# Minibinder design review: mercuric resistance operon regulatory protein

The target was the mercuric resistance operon regulatory protein from Bacillota.

Target sequence: MKINEVSKKTGLSISTIRFYEKQNLIPEKFVSRDSNNYRNYSEDIIEYLLMIKTVHSVGFSLTEIKEIQKNNTDSVSTDTKIKLLQKKIEDVEKQKDNLNKTEAILNKMLKNKLNSKIDVN

Starting minibinder: SYLERKIAEFKELAEGQRKDLEALQAQAKNIKDPKVKLKLEEVMDDINDFKIQLANTEAAGKVTAQDVKMARLGYNMIKEALVELAALIKAAQ

The predicted pose of the binder on its target:
């Protein structure tokens, strides 16, 4: 498929997809070239780019995503990836906890408003 | 609207980049270095895709500040690619 269809299916701008390519975030297996040397994308790129979009939305930078996806396996690189993932998981757990607290507050506020409406009547 | 005018400006700038590529292609017509040929094709593909992005933005009807930010990203990436191409042509002469 051409980049315009990839853009429509992922909600990412064409410039964002090209930027990800330039940053080596897109594995070569998803990209081939036609007879004019223009890029064609496999359909599997859609699920991959949606994963990148999701991970970015929860607070990973593109630099952090690149670091995690590197094929280096030495002890220092592996420790770096583990610590980064542990920190991000901790941050996500804090976000979940804060959202739970927010939901509890909103439910209480709603209950109080519903009770006031009944009492006025 | 201001945001719609900015997108129209990027369309004019993209056509300017296409003309710049055409001039570089003419400058390179006797160069046989495959790196120059490949870079020419890549930049042409990038410009065509950028024009498609800008057309899609206009067709959506409501231009956002994010749309202008993404258009600026696309413009700057092609600008850098044209500089790289010019350097490859100069080195191959």
């Amino acid at each position: 498929m051409k980049i315009n269809e990839v853009s429509k299916k992922t909600g990412l701008s064409i410039s964002t997809i090209r930027f990800y390519e330039k940053q080596n975030l897109i594995p070569e297996k998803f990209v081939s070239r036609d007879s004019n040397n223009y890029r064609n994308y496999s359909e599997d790129i859609i699920e991959y780019l949606l994963m990148i979009k999701t991970v970015h939305s929860v607070g990973f930078s593109l630099t952090e995503i690149k670091e995690i996806q590197k094929n280096n396996t030495d002890s220092v690189s592996t420790d770096t990836k583990i610590k980064l993932l542990q920190k991000k998981i901790e941050d996500v757990e804090k976000q979940k906890d804060n959202l739970n607290k927010t939901e509890a507050i909103l439910n209480k506020m709603l209950k109080n408003k519903l009770n006031s409406k009944i009492d006025v009547n | 609207s201001y945001l719609e005018r900015k997108i129209a400006e990027f369309k004019e700038l993209a056509e300017g980049q296409r003309k710049d590529l055409e001039a570089l292609q003419a400058q390179a017509k006797n160069i046989k270095d495959p790196k120059v040929k490949l870079k020419l094709e890549e930049v042409m593909d990038d410009i065509n895709d950028f024009k498609i992005q800008l057309a899609n933005t206009e067709a959506a009807g409501k231009v956002t500040a994010q749309d202008v930010k993404m258009a600026r990203l696309g413009y700057n990436m092609i600008k850098e690619a044209l500089v790289e191409l010019a350097a490859l042509i100069k080195a191959a002469q």

All structures and binding changes here were computed rather than measured, reflecting how a structure prediction model judged each variant's interface.

## Helix 2 and helix 3 against the target's helices

Round 1 combined the binder replacements I52A and E84D. On helix 2, I52 had rested against the target's N4 and I14, while E84 on helix 3 had grazed its K22. Predicted binding was reduced relative to the start, which remained the running best. The variant could not be placed reliably. Lost nonpolar contact at position 52 was a plausible cause, but neither change was tested alone.

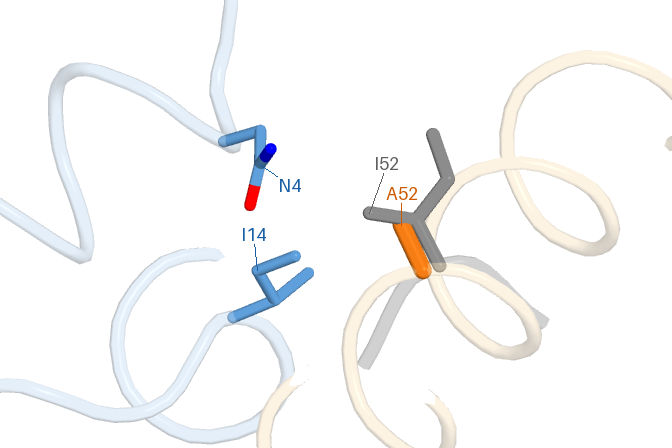
I52A beside target N4 and I14, with the old side chain in gray, the new one in orange and target residues in blue. Dashes in these pictures mark polar contacts in a single prediction; only those that persist from model to model count as bonds in the text.

In round 2, Q53M replaced a binder glutamine that lay against target I14 and hydrogen-bonded to both the backbone and side chain of target S15. Computed binding went down sharply, and the modelled arrangement was uncertain. Methionine has a similar length but no amide, which suggested that the hydrogen bonds mattered.

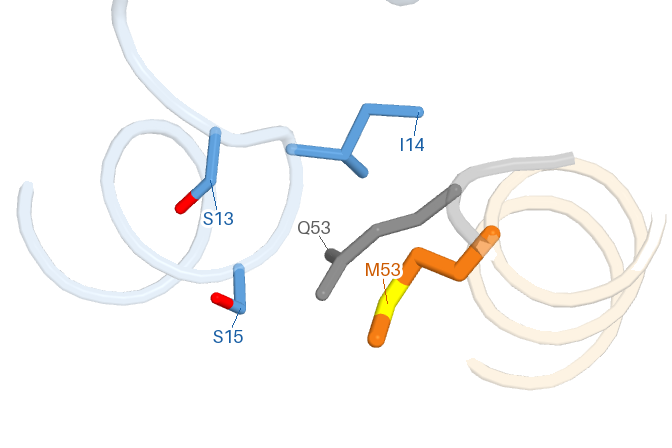
Q53M with target residues S13, I14 and S15.

Round 3 made D49W on helix 2, where the aspartate had touched target I3 and formed a salt bridge with target R18. The replacement was predicted to be strongly deleterious. No dependable complex emerged, but the large indole ring probably did not fit a space occupied by a short acid.

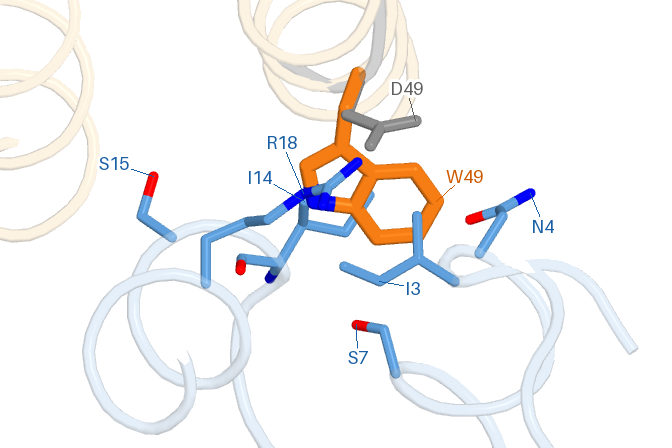
D49W laid onto the earlier design's pose, among target I3, N4, I14 and R18.

The binder's E80, on helix 3, had formed a salt bridge with target K22, and round 4 tested E80I. This was predicted to diminish binding. Although the new contacts were unresolved, isoleucine cannot pair with a lysine's charge, a likely source of the loss.

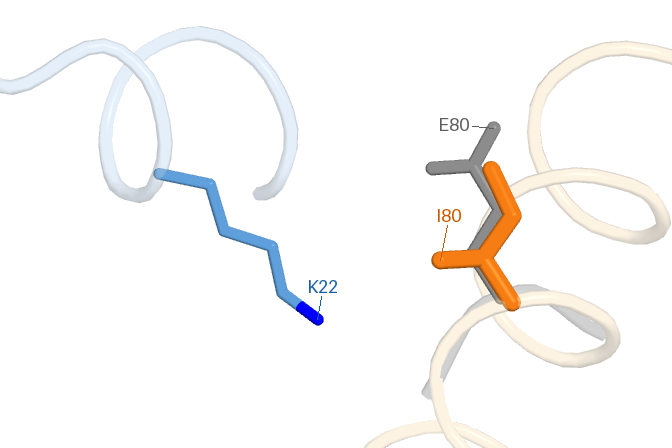
E80I opposite target K22.

Round 5 paired D46G with E84M. The binder's D46, on helix 2, had made a salt bridge to target R18, whereas E84 had only brushed target K22. Predicted binding was greatly reduced, with no trustworthy placement. Glycine removed a charge partner and may have loosened the helix, though its effect could not be separated from that of E84M.

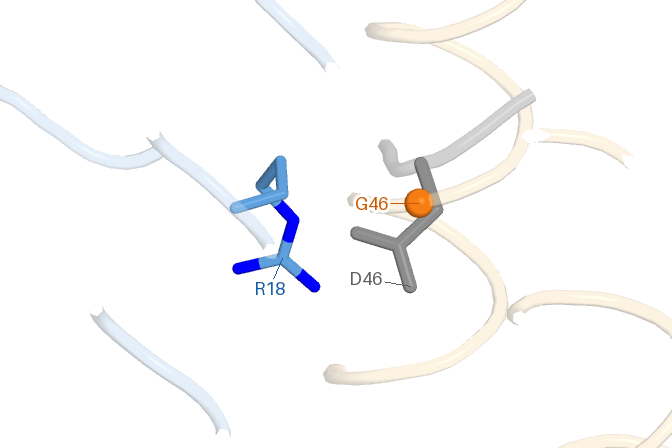
D46G next to target R18.

Round 6 introduced D49E, lengthening the binder acid that met target I3 and R18 by one methylene group. Computed binding went down, and the glutamate's contacts remained uncertain. Since the charge was preserved, this result and the larger loss with tryptophan pointed to limited room at position 49.

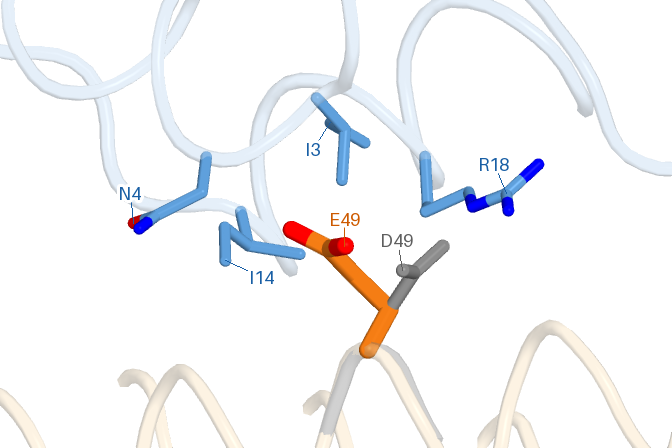
D49E superimposed on the earlier design's pose, with target I3, N4, I14 and R18.

In round 7, the binder received M44V and L73K. M44 on helix 2 had skimmed target Y38, and L73 on helix 3 had nestled against target S15 and F19. Together they were predicted to diminish binding substantially. The model gave no reliable geometry. A charged lysine may have been poorly suited to the aromatic face of F19, although M44V could also have contributed.

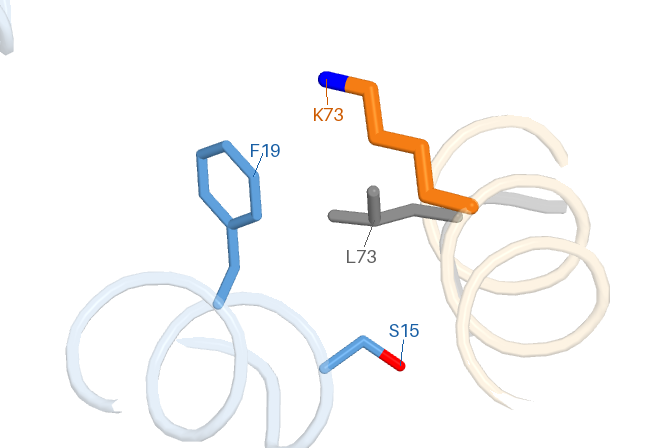
L73K overlaid on the earlier design's pose, near target S15 and F19.

Round 8 tried N56Y on helix 2, replacing an asparagine that hydrogen-bonded to target N4. Computed binding went down steeply, leaving the binder's position in doubt. Tyrosine can also form hydrogen bonds, but its hydroxyl sits beyond a bulky ring and presumably could not stand in for the compact amide.

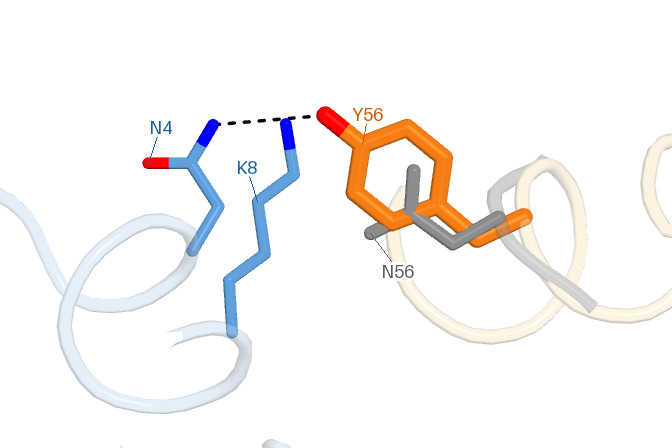
N56Y with target N4 and K8.

The binder's M77, on helix 3, had lain among target R18, F19 and K22. Its replacement in round 9, M77Y, was predicted to be highly deleterious. New contacts could not be assigned with confidence. Flexible methionine probably conformed to the ring and the two long basic side chains in a way that rigid tyrosine could not.

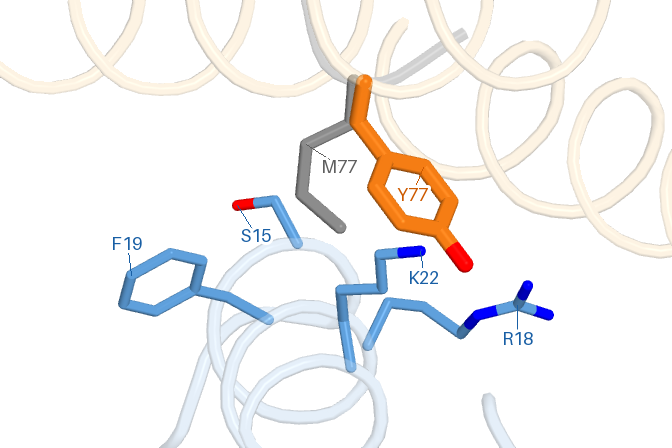
M77Y amid target S15, R18, F19 and K22.

Round 10 brought Q53Y and L73M together. The binder's Q53 had contacted target I14 and hydrogen-bonded to S15, while L73 had leaned on target S15 and F19. Predicted binding was much reduced, and no arrangement was convincing. Losing the glutamine amide would fit round 2, but the effect of methionine at position 73 stayed unknown.

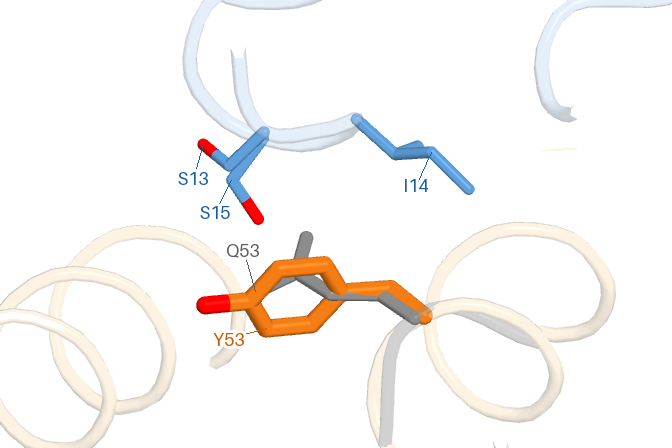
Q53Y placed on the earlier design's pose, beside target S13, I14 and S15.

In round 11, E80F put an aromatic ring in place of the binder acid paired with target K22. The change was predicted to be deleterious. Its structure was uncertain, but the similar outcomes for phenylalanine and isoleucine suggested that nonpolar surface was no substitute for the salt bridge.

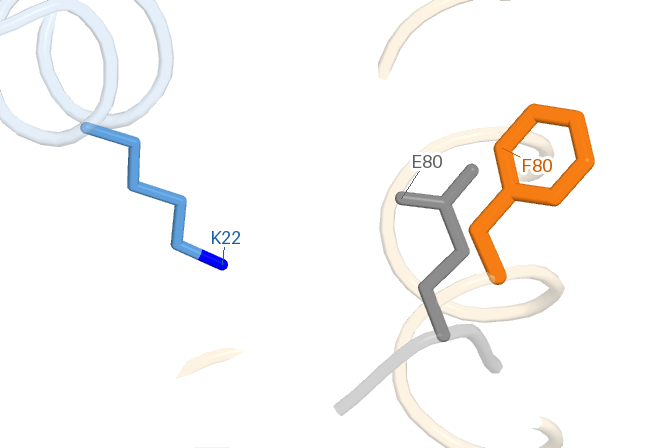
E80F alongside target K22.

Round 12 used N56S to shorten the binder's hydrogen-bonding partner for target N4. Predicted binding was reduced, again without a dependable structure. Serine may have been too short to reach N4, while avoiding the crowding that could explain the larger loss with tyrosine.

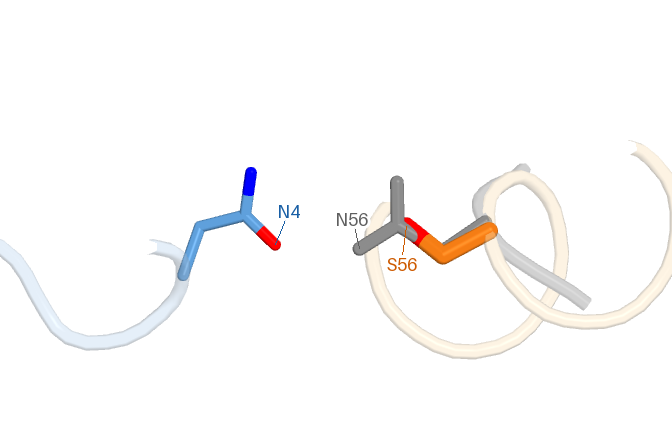
N56S near target N4.

## Helix 2 from the target's strands to S15

Round 13 combined E42F and N56F on helix 2. E42 had formed a salt bridge with R33 on a target strand, and N56 had hydrogen-bonded to target N4. Computed binding went down markedly, and the interface could not be modelled reliably. Both replacements traded a polar partner for a bulky ring, so either or both could have been responsible.

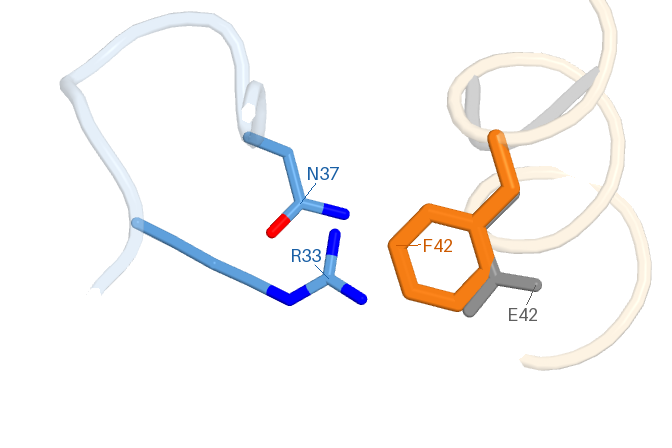
E42F laid over the earlier design's pose, with target R33 and N37.

Round 14 tested Q53L at the binder glutamine that met target I14 and S15. It was predicted to diminish binding severely, so the start was still the running best. Leucine's contacts were unresolved. As with methionine, a side chain compatible with nonpolar I14 apparently could not make up for the hydrogen bonds to S15.

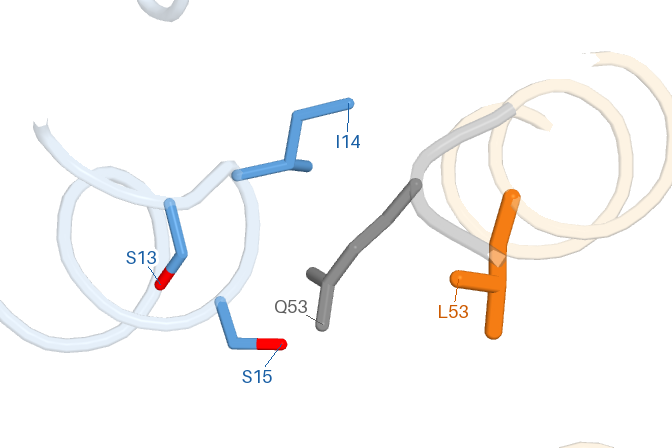
Q53L facing target S13, I14 and S15.

In round 15, E41A trimmed a helix 2 glutamate that had rested on target N37 and hydrogen-bonded to it. Predicted binding was improved, and the variant became the running best. Alanine made only glancing contact with target N36, N37 and Y38, but the binder's M44 now settled against target Y38 and its M77 against target S15. The smaller, helix-favoring residue may have let the binder seat more closely.

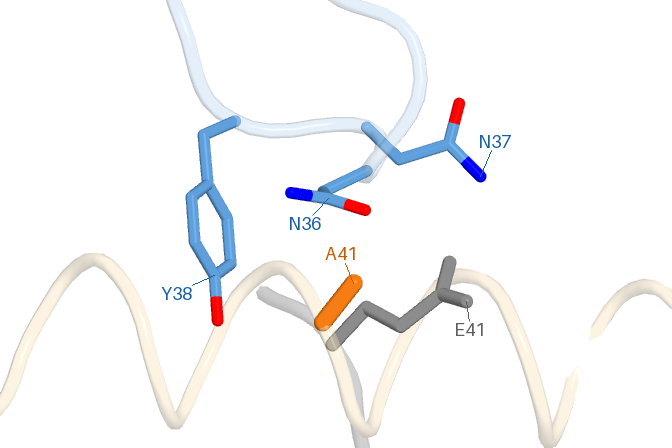
E41A beside target N36, N37 and Y38.

Round 16 added E42D to the design carrying A41. The binder's E42 had lain along target R33 and formed a salt bridge with it. The replacement was predicted to boost binding and was carried forward. D42 formed salt bridges with both target R33 and R39, also pressing against R39 and hydrogen-bonding to it through the binder backbone. The shorter acid seemed better placed to engage both arginines.

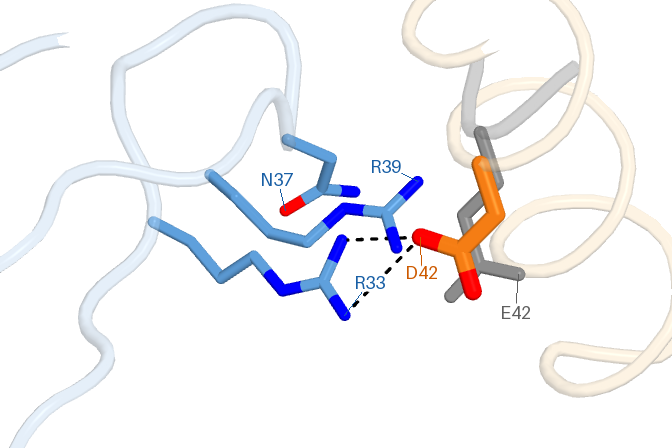
E42D with target R33, N37 and R39.

Round 17 applied D45Q and M70N to the running best. On helix 2, D45 had formed salt bridges with target R18 and R39, touched Y38 and hydrogen-bonded to the R39 backbone. On helix 3, M70 had contacted target S13, with its own backbone hydrogen-bonded to target S15. The pair was predicted to be beneficial and joined A41 and D42 in the running best.

Q45 kept the hydrogen bond and lay against target Y38 and R39, while N70 retained methionine's contacts. The binder's L38 gained contact with target R33, but its M44 left target Y38, and the salt bridges from binder positions 45 and 49 disappeared. A closer fit along the strands may have outweighed those losses, though the contacts did not clearly explain the gain and neither replacement was isolated.

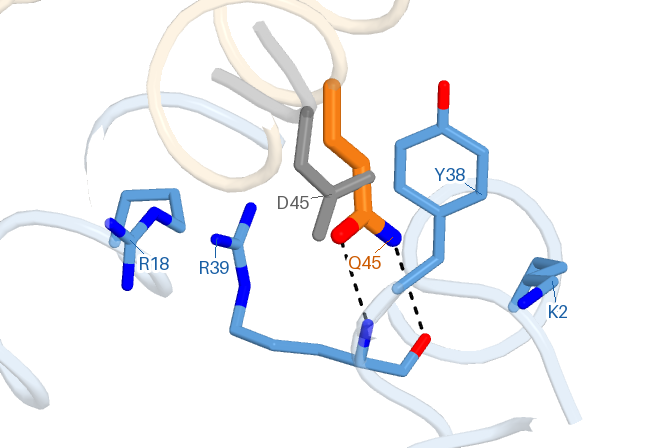
D45Q among target K2, R18, Y38 and R39.

In round 18, Q53T put a shorter polar residue in place of the binder glutamine that touched target I14 and hydrogen-bonded to S15. Computed binding went down against the running best, and the replacement was not kept. Threonine scarcely reached I14 and made no hydrogen bonds to S15. The binder's D46 gained contact with target R18, but its I52 and N56 lost their hold on target N4, and its M77 left target S15. With the other variants here, this suggested that position 53 needed reach as well as polarity.

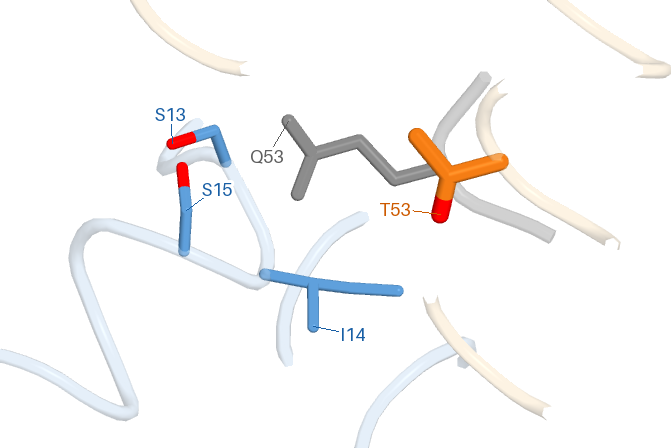
Q53T next to target S13, I14 and S15.

## The whole interface

The best design overall came from round 17 and carried E41A, E42D, D45Q and M70N. Its predicted binding was greatly improved over the start, and its interface was modelled with confidence.

Final sequence: SYLERKIAEFKELAEGQRKDLEALQAQAKNIKDPKVKLKLADVMQDINDFKIQLANTEAAGKVTAQDVKNARLGYNMIKEALVELAALIKAAQ

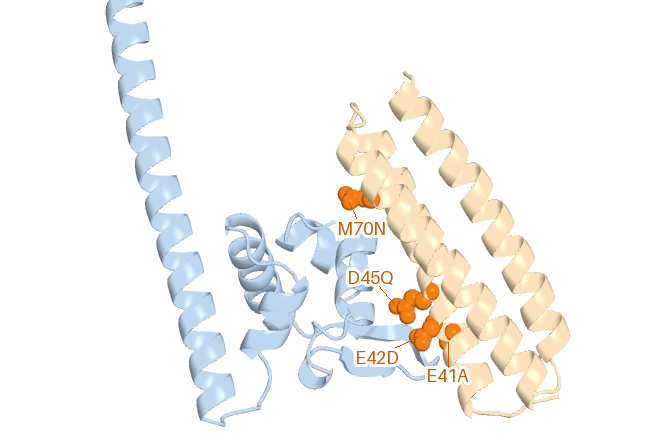
The final complex, with the target in pale blue, the binder in pale orange and side chains that differ from the start as orange spheres.

Along the target's strands, the predictions favored a small binder residue at position 41, against target N37 and Y38, and a short acid at 42, paired with target R33 and R39. The binder's L38 added contact with target R33 and N37, and its D46 paired with target R18 and R39. Q45 and N70 were favored as a pair.

Against the target's helices, the predictions favored keeping the binder's Q53 for hydrogen bonds to target S15, compact D49 beside target I3, and the N56 amide opposite target N4. On helix 3, they favored flexible M77 by target F19 and acidic E80 by target K22. Support for nonpolar I52 and L73, and for acidic D46, was less direct because these binder residues changed only in paired replacements. The predictions argued against aromatic rings at binder positions 49, 56 and 77, nonpolar residues at 53 and 80, a longer acid at 49, and shorter polar side chains at 53 and 56.